User: The target is thiamine biosynthesis protein ThiS from Ruminobacter.

Target sequence: MIVFVNDEKVETSASSLEELLSGLQGLPEYYSVAVNDEIVPRGTYASCVLKENDCITVFAFMQGG

Starting antibody Fv: VH: EVQLVQSGAEVKKPGSSVKVSCKASGGTSRSYVDSWVRQAPGQGLEWMGAINPKGGRTNYAQKFQGRVTITADESTSTAYMELSSLRSEDTAVYYCAREDGYLLALPYWGQGTLVTVSS VL: NFMLTQPHSVSESPGKTVTISCTRSSGKSGIFLIQWYQQRPGSAPTTVIYEGITRPSGVPDRFSGSIDSSSNSASLTISGLKTEDEADYYCQSIDFTEELHVFGGGTKLTVL

This is the structural model for those sequences.
């Protein structure tokens, strides 16, 4: 399926947000995630089911070097 | 479990500077960002700025830009906040607070340091 | 950057329910990351809700949070009020563009 991570098109076979995130490279050590502008609580990533064309935002605070 | 212990209360004259320390213990080897937040008597919480000790990156609230300097010493696990050109309205409790990497929140707070500015 | 607005004070009787609002200024849209802190007199703040709805370990389940990013609003709800809940409550968010923490003005909860 196709999803968008920080506006970049990602083709994935992942079915959950947790599965998707585990396959991504270069994630900051500290981050939060939103799906379609709704915050996903950290303990619920595994139960967050991905849908075609979901917009996923990964964001952090002062994590650049 | 992180514990933040701050330096003791200070009484300062207008025009002087204060430097408050915040020593961390019981933490992990994970990266962290330390914030400084103050609270004037009877007032709300006011974010002053933060530091990421990895690379020494700082950011300050516009109100304090030019008067505040935040530094860190990784070897002693200690952060510092220095506020210059003190005025009576700078009388406040100064807190250090640490971001937990899982939360993007401030779950760890020091006990606070009272700084009194009086003539 | 933006502002967070809270009611200055709220009061309610023991055993009842109170809701404290937090509103982000209307010029902002998109993701609204919200934390709630409790501060008792003479003490440092402690987290009671993070990421809008999640309780840290040790926080009673009578504390709950809600968030509606599309309406720039969030709420802290405390049910079964106890006298020990009398405190100041702050909402907090992050401006990810300017890299700032933003606190609401605080709400004094009185339990009578």
């Amino acid at each position: 399926m196709i999803v968008f991570v920080n506006d970049e098109k990602v083709e994935t076979s992942a079915s959950s947000l947790e599965e998707l995130l585990s396959g991504l490279q270069g994630l900051p050590e500290y981050y939060s995630v939103a799906v379609n502008d709704e915050i996903v609580p950290r303990g619920t990533y595994a139960s967050c089911v991905l849908k075609e064309n979901d917009c996923i935002t990964v964001f952090a605070f002062m994590q650049g070097g | 479990e992180v514990q933040l212990v701050q330096s003791g209360a200070e009484v300062k004259k207008p025009g002087s500077s204060v430097k408050v320390s915040c020593k961390a213990s019981g933490g992990t080897s994970r990266s962290y960002v330390d914030s400084w937040v103050r609270q004037a008597p009877g007032q709300g919480l006011e974010w002053m700025g933060a530091i990421n000790p990895k690379g020494g990156r700082t950011n300050y609230a516009q109100k304090f830009q030019g008067r505040v300097t935040i530094t860190a010493d990784e070897s002693t696990s200690t952060a510092y906040m220095e506020l210059s050109s003190l005025r009576s309205e700078d009388t406040a409790v100064y807190y250090c607070a640490r971001e937990d990497g899982y939360l993007l929140a401030l779950p760890y707070w020091g006990q606070g340091t009272l700084v009194t500015v009086s003539s | 950057n933006f502002m967070l607005t809270q009611p200055h004070s709220v009061s309610e009787s023991p055993g009842k329910t109170v809701t404290i609002s937090c509103t982000r200024s209307s010029g902002k849209s998109g993701i609204f990351l919200i934390q709630w802190y409790q501060q008792r007199p003479g003490s440092a703040p402690t987290t009671v809700i993070y990421e809008g709805i999640t309780r840290p370990s040790g926080v009673p389940d009578r504390f709950s949070g809600s968030i509606d990013s599309s309406s720039n609003s969030a709420s802290l709800t405390i049910s079964g009020l106890k006298t020990e809940d009398e405190a100041d409550y702050y909402c907090q968010s992050i401006d990810f563009t300017e890299e700032l923490h933003v606190f609401g003005g605080g709400t004094k909860l009185t339990v009578l």

Reply: All structures and binding outcomes here are computed predictions, not experimental measurements.

User: Numbering each chain sequentially, with target residues unprefixed, what does the step H:N59S/H:L104I/L:F96I do?

Reply: H:N59 touches target M62, H:L104 meets S32, F59 and A60, and L:F96 covers F59 and A60. The variant scores below the start, which remains the template, the best design so far. Serine keeps M62, but both isoleucines hold only F59, so reduced coverage may be responsible.

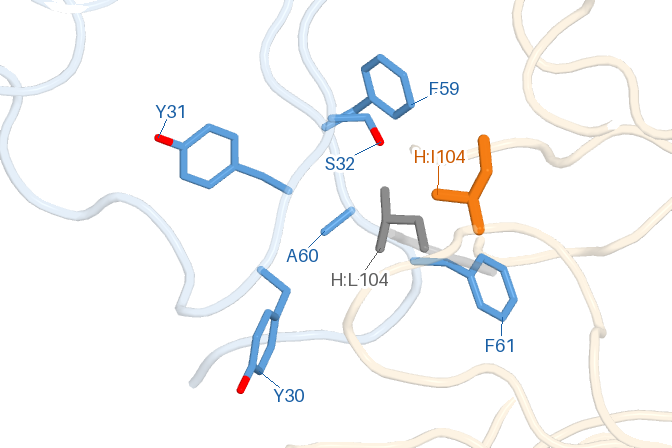
H:L104I is shown near target S32, F59 and A60, with the old side chain gray, the new orange and target residues blue. Each close-up shows one of several predicted models, with close polar atoms joined by dashes; the text follows the consensus of the predictions, so the two can differ.

User: What about H:L106P/L:G52N/L:P56Y?

Reply: None of these positions has a steady target contact. The calculation favors the combination, which becomes the template. L:N52 grazes I39, and H:A50 gains contact with F61. Altered loop shape may help, but no single edit can be credited.

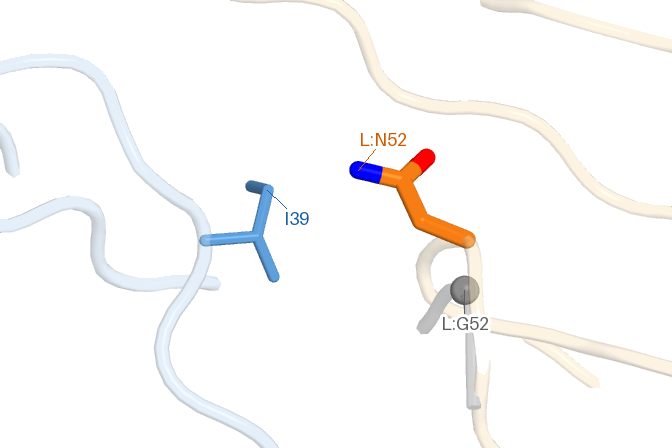
L:G52N is shown beside target I39.

User: And H:R57T/H:L104Y/L:E51T?

Reply: H:R57 touches M62, and H:L104 meets Y30 and S32. L:E51 contacts I39, hydrogen-bonds to S32 and the R42 backbone, and forms a salt bridge with R42. This is a poorer predicted binder. Tyrosine adds hydrogen bonds to Y45 and the V33 and V40 backbones, but L:T51 keeps only I39. Losing the glutamate's polar network may outweigh those gains.

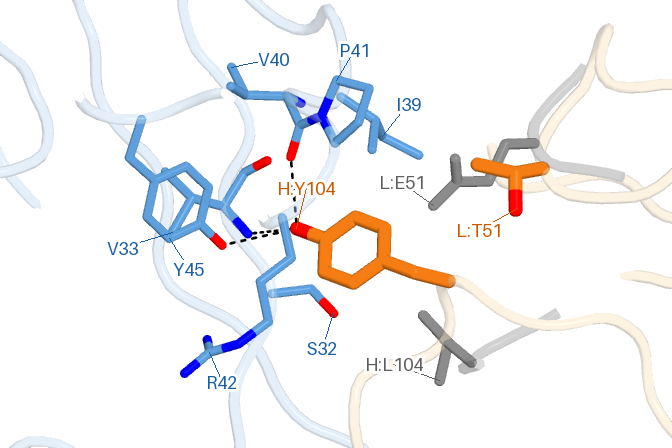
H:L104Y/L:E51T is shown near target S32, R42 and Y45, with the old binder overlaid on the new pose.

User: How does H:Y102V/L:I31D/L:N52S fare?

Reply: The H:Y102 backbone hydrogen-bonds to R42, L:I31 nestles against A34, D37, I39, T57 and F59, and L:N52 grazes I39. Predicted binding is far weaker. Valine touches R42 without that bond, and L:D31 merely brushes F59. A carboxylate probably suits this largely nonpolar patch badly, especially beside acidic D37.

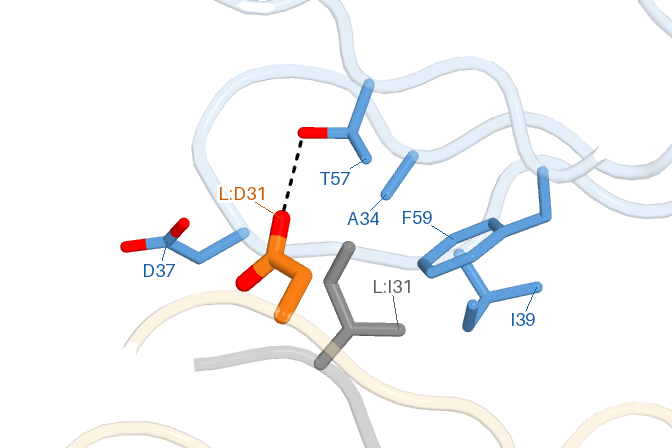
L:I31D is shown with target A34, D37, I39, T57 and F59.

User: What does L:T54F do alone?

Reply: L:T54 only skims P41. The variant is inferior by the score. Phenylalanine rests against P41, but L:E51 loses its S32 hydrogen bond and L:I31 loses D37, suggesting that the ring unsettles neighboring contacts.

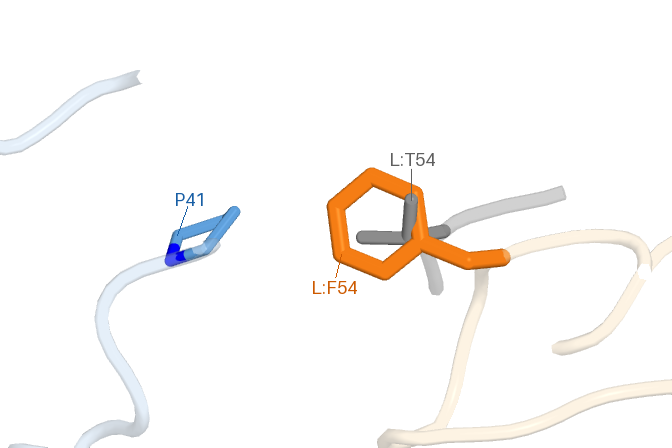
L:T54F is shown beside target P41.

User: What happens with H:V33L/H:L104P/L:I31D?

Reply: H:V33 contacts F61 and M62, H:L104 meets Y30 and S32, and L:I31 covers the patch around I39 and F59. The calculation strongly disfavors this step. H:L33 keeps only F61, while proline and aspartate scarcely reach the target. Lost hydrophobic contact on both chains is the likely cause.

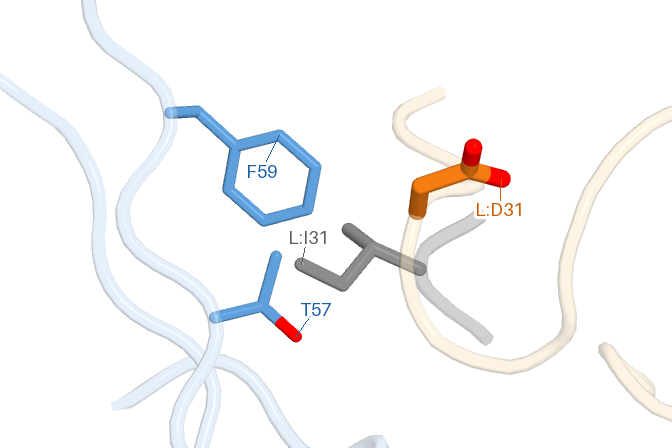
L:I31D is shown near target T57 and F59, with the old binder overlaid on the new pose.

User: And L:E99F?

Reply: L:E99 lies against F61 and M62 and hydrogen-bonds to the M62 backbone. The variant scores far below the template. Phenylalanine retains only F61; its ring cannot supply that hydrogen bond, which probably anchors the target's tail.

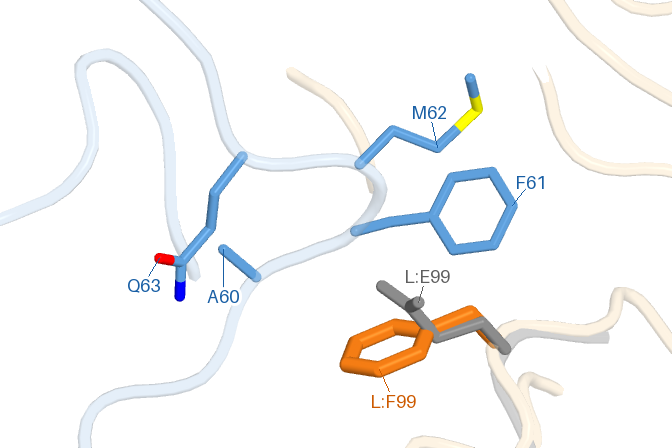
L:E99F is shown with target F61 and M62.

User: How about H:Y32K?

Reply: H:Y32 makes no lasting target contact. The lysine variant is predicted to bind more tightly and becomes the template. Lysine has no steady contact either, so contacts do not explain the gain, though longer-range attraction to target E29 is possible.

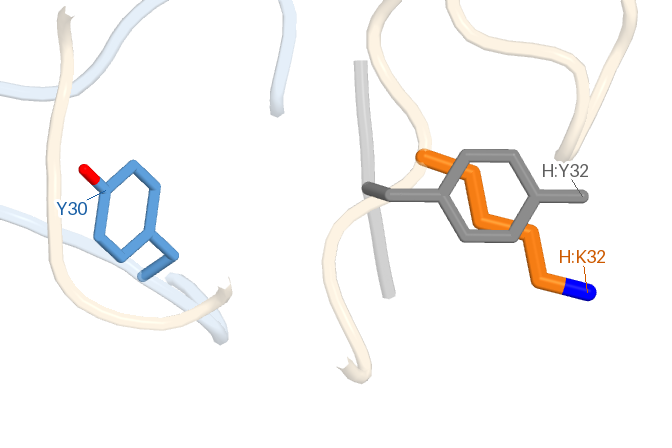
H:Y32K is shown near target Y30.

User: What does H:V33W do?

Reply: H:V33 sits against F61 and M62. The edit gives a poorer predicted binder. Tryptophan holds only F61, and H:L104 loses F59, so the indole may be too bulky here.

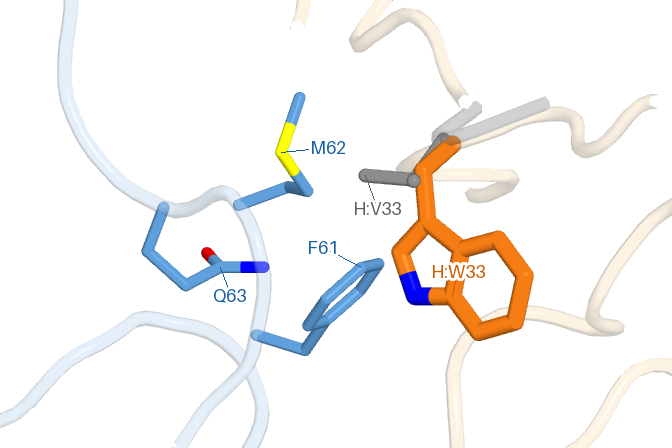
H:V33W is shown with target F61, M62 and Q63.

User: And H:R30K/H:D100E/L:F96P?

Reply: H:R30 forms a salt bridge with E29, H:D100 has no steady partner, and L:F96 covers F59 and A60. The result is far inferior by the score. The bridge disappears, proline hardly reaches F59, and H:Y102 loses its bond to R42. Any of these losses could contribute.

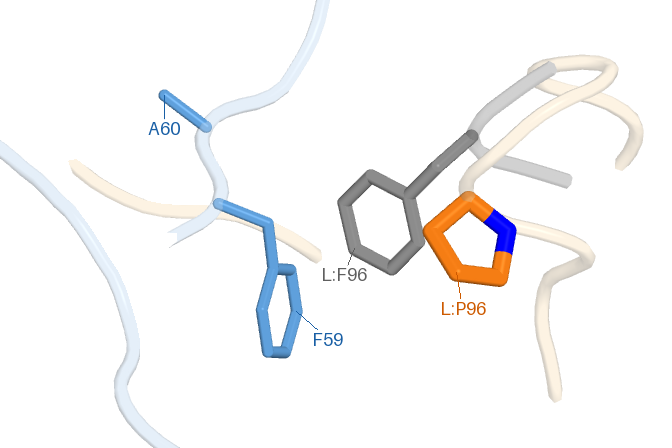
L:F96P is shown with target F59 and A60.

User: How does L:E99W fare?

Reply: L:E99 hydrogen-bonds to the M62 backbone. The variant is predicted to bind far more weakly. Tryptophan spreads over F59, A60 and F61 but forfeits the bond, while L:I94 loses F61. Extra nonpolar surface apparently cannot replace this polar anchor.

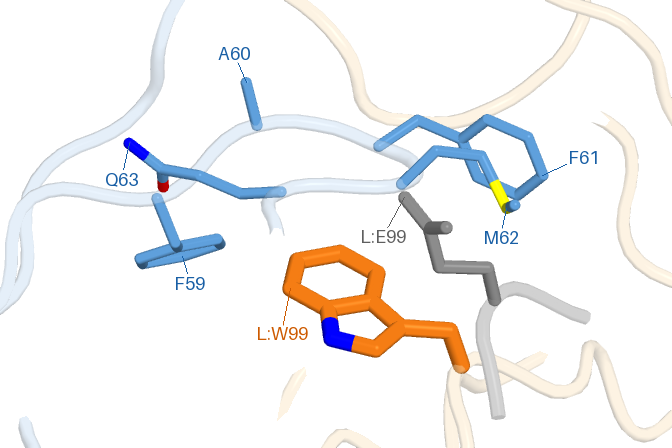
L:E99W is shown with target F59 through Q63.

User: What about H:E99D/L:N52D/L:F96Y?

Reply: H:E99 brushes Y30, F61 and Q63, L:N52 grazes I39, and L:F96 covers F59 and A60. This step scores below the template. H:D99 gains a hydrogen bond to Y30, tyrosine keeps only F59, and L:D52 meets I39 as L:E51 loses it. These mixed changes offer no clear explanation.

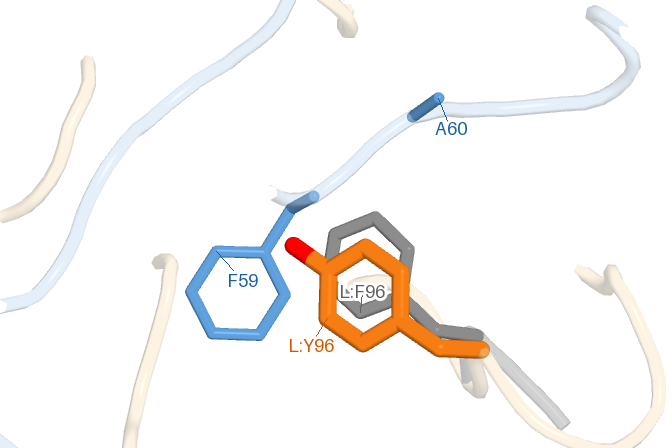
L:F96Y is shown with target F59 and A60.

User: And H:Y102I/L:F96Y/L:E99D?

Reply: H:Y102 touches R42 and bonds to it through its own backbone, L:F96 covers F59 and A60, and L:E99 bonds to the M62 backbone. This is a better predicted binder, and all three edits enter the template. Isoleucine preserves both R42 interactions, tyrosine keeps F59, and aspartate retains its hydrogen bond while contacting F61 and M62. H:A50 and H:R57 also gain M62. The shorter acid may seat the tail more snugly, though its effect is not isolated.

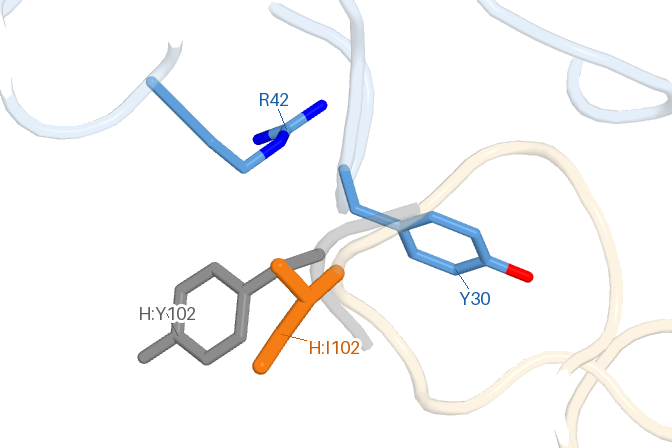
H:Y102I is shown with target Y30 and R42.

User: What does H:L104G do?

Reply: H:L104 now spans Y30, Y31, S32, F59 and A60. Glycine is strongly disfavored by the calculation. It only skims S32, and H:E99 loses a hydrogen bond to Y30. Removing the side chain probably leaves a gap and loosens the loop.

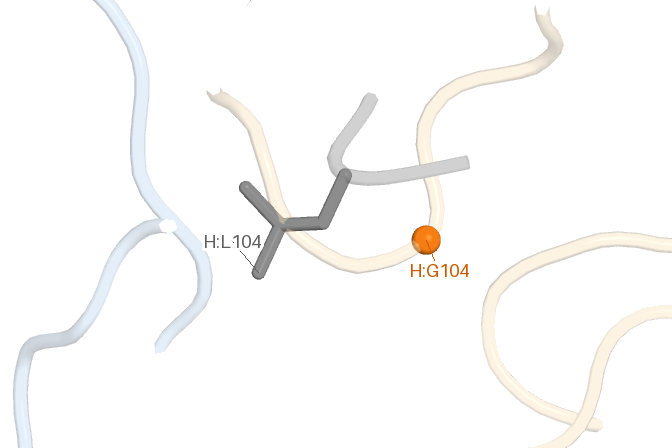
H:L104G is shown with the old binder overlaid on the new pose and no target residue close enough to draw.

User: How about H:N52I/L:I31L/L:D99S?

Reply: H:N52 and L:D99 both hydrogen-bond to the M62 backbone, while L:I31 fills the patch around I39. Predicted binding is much weaker. H:I52 and L:S99 still touch M62 but lose those bonds, and leucine misses I39 and T57. Lost backbone recognition and a poorer fit may both matter.

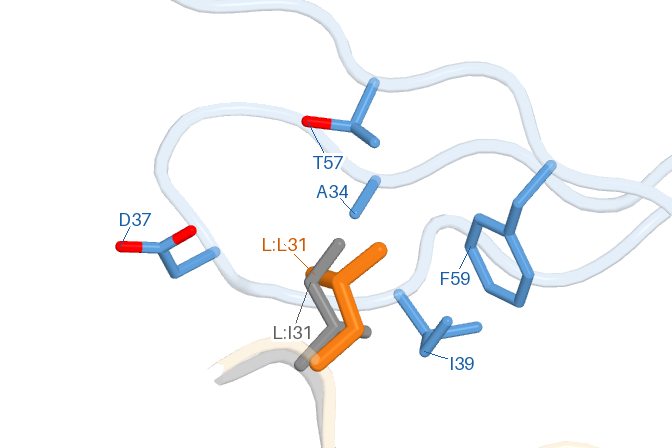
L:I31L is shown with target A34, D37, I39, T57 and F59.

User: And H:N52H/H:T58V/H:G101N?

Reply: H:N52 bonds to the M62 backbone, H:T58 grazes M62, and H:G101 grazes Y30. The variant scores far below the template. Histidine loses the bond, while H:I102 and H:L103 lose their packing against R42. Histidine's geometry may be unsuitable, and replacing glycine may distort CDR-H3.

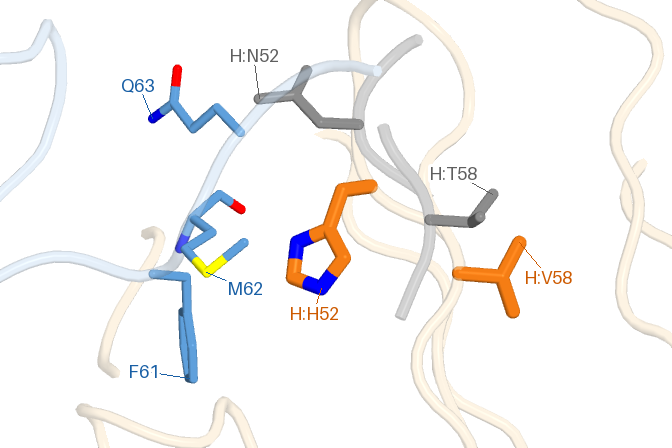
H:N52H/H:T58V is shown with target F61, M62 and Q63.

User: What happens with H:V33L/H:I102M/L:H101M?

Reply: H:V33 contacts F61 and M62, H:I102 holds R42, and L:H101 meets F61. The calculation disfavors this step. All three replacements keep their partners, so the cause may be indirect: H:E99 loses its Y30 bond, H:L104 loses Y30, and H:L103 loses R42.

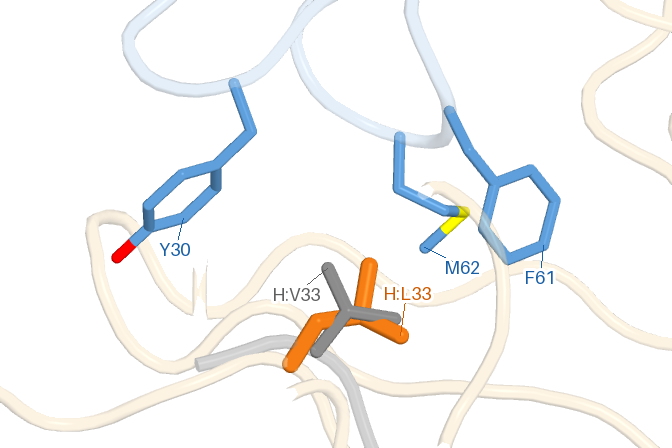
H:V33L is shown with target Y30, F61 and M62.

User: And H:R57S/H:L104S/L:D99F?

Reply: H:R57 touches M62, H:L104 spans Y30 through S32 plus F59 and A60, and L:D99 holds F61 and M62. This is a far poorer predicted binder. H:S57 makes only glancing contact, H:S104 offers just a hydrogen bond to S32, and phenylalanine keeps only F61. Losing both hydrophobic bulk and the M62 backbone bond is probably costly.

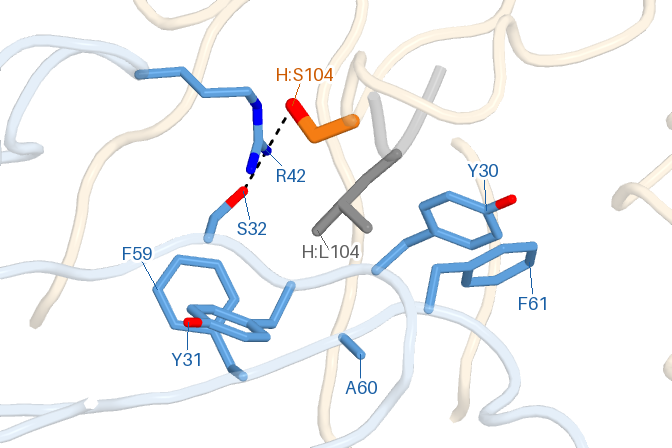
H:L104S is shown near target Y30, S32, F59 and A60.

User: Which design ranks highest overall?

Reply: The template carrying H:Y32K/H:Y102I/H:L106P and L:G52N/L:P56Y/L:F96Y/L:E99D scores far above the start, with a confidently predicted interface.

Its sequence: VH: EVQLVQSGAEVKKPGSSVKVSCKASGGTSRSKVDSWVRQAPGQGLEWMGAINPKGGRTNYAQKFQGRVTITADESTSTAYMELSSLRSEDTAVYYCAREDGILLAPPYWGQGTLVTVSS VL: NFMLTQPHSVSESPGKTVTISCTRSSGKSGIFLIQWYQQRPGSAPTTVIYENITRYSGVPDRFSGSIDSSSNSASLTISGLKTEDEADYYCQSIDYTEDLHVFGGGTKLTVL

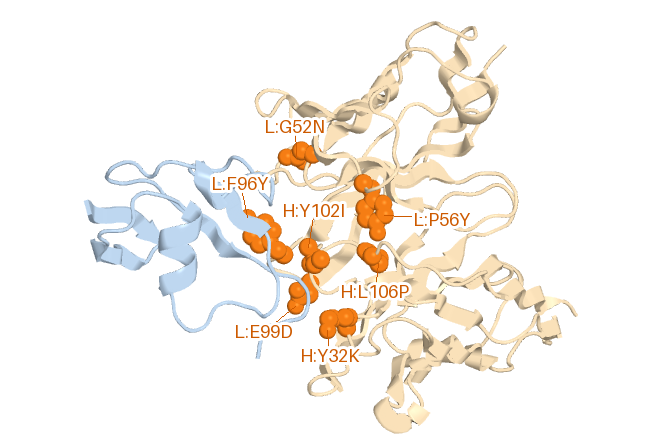
The whole final complex shows the target in pale blue, the binder in pale orange and side chains differing from the start as orange spheres.

User: What does this target want from a binder?

Reply: The predictions favor hydrogen bonds to the target's M62 backbone from asparagine at H:52 and an acid at L:99, with compact H:V33 against F61 and M62. They favor leucine at H:104 between Y30 and F59, isoleucine at L:31 on the patch around I39, and an aromatic ring at L:96 against F59. Complementary charges complete the modelled interface: L:E51 pairs with R42, and H:R30 and H:K32 with E29.

Single edits argue most strongly against aromatics at L:99 and glycine at H:104, and also against tryptophan at H:33 and phenylalanine at L:54. Combined edits suggest, less certainly, avoiding aspartate at L:31, proline at L:96, and loss of the polar bonds at H:52 or L:51. Added bulk tends to be disfavored when it costs an existing hydrogen bond.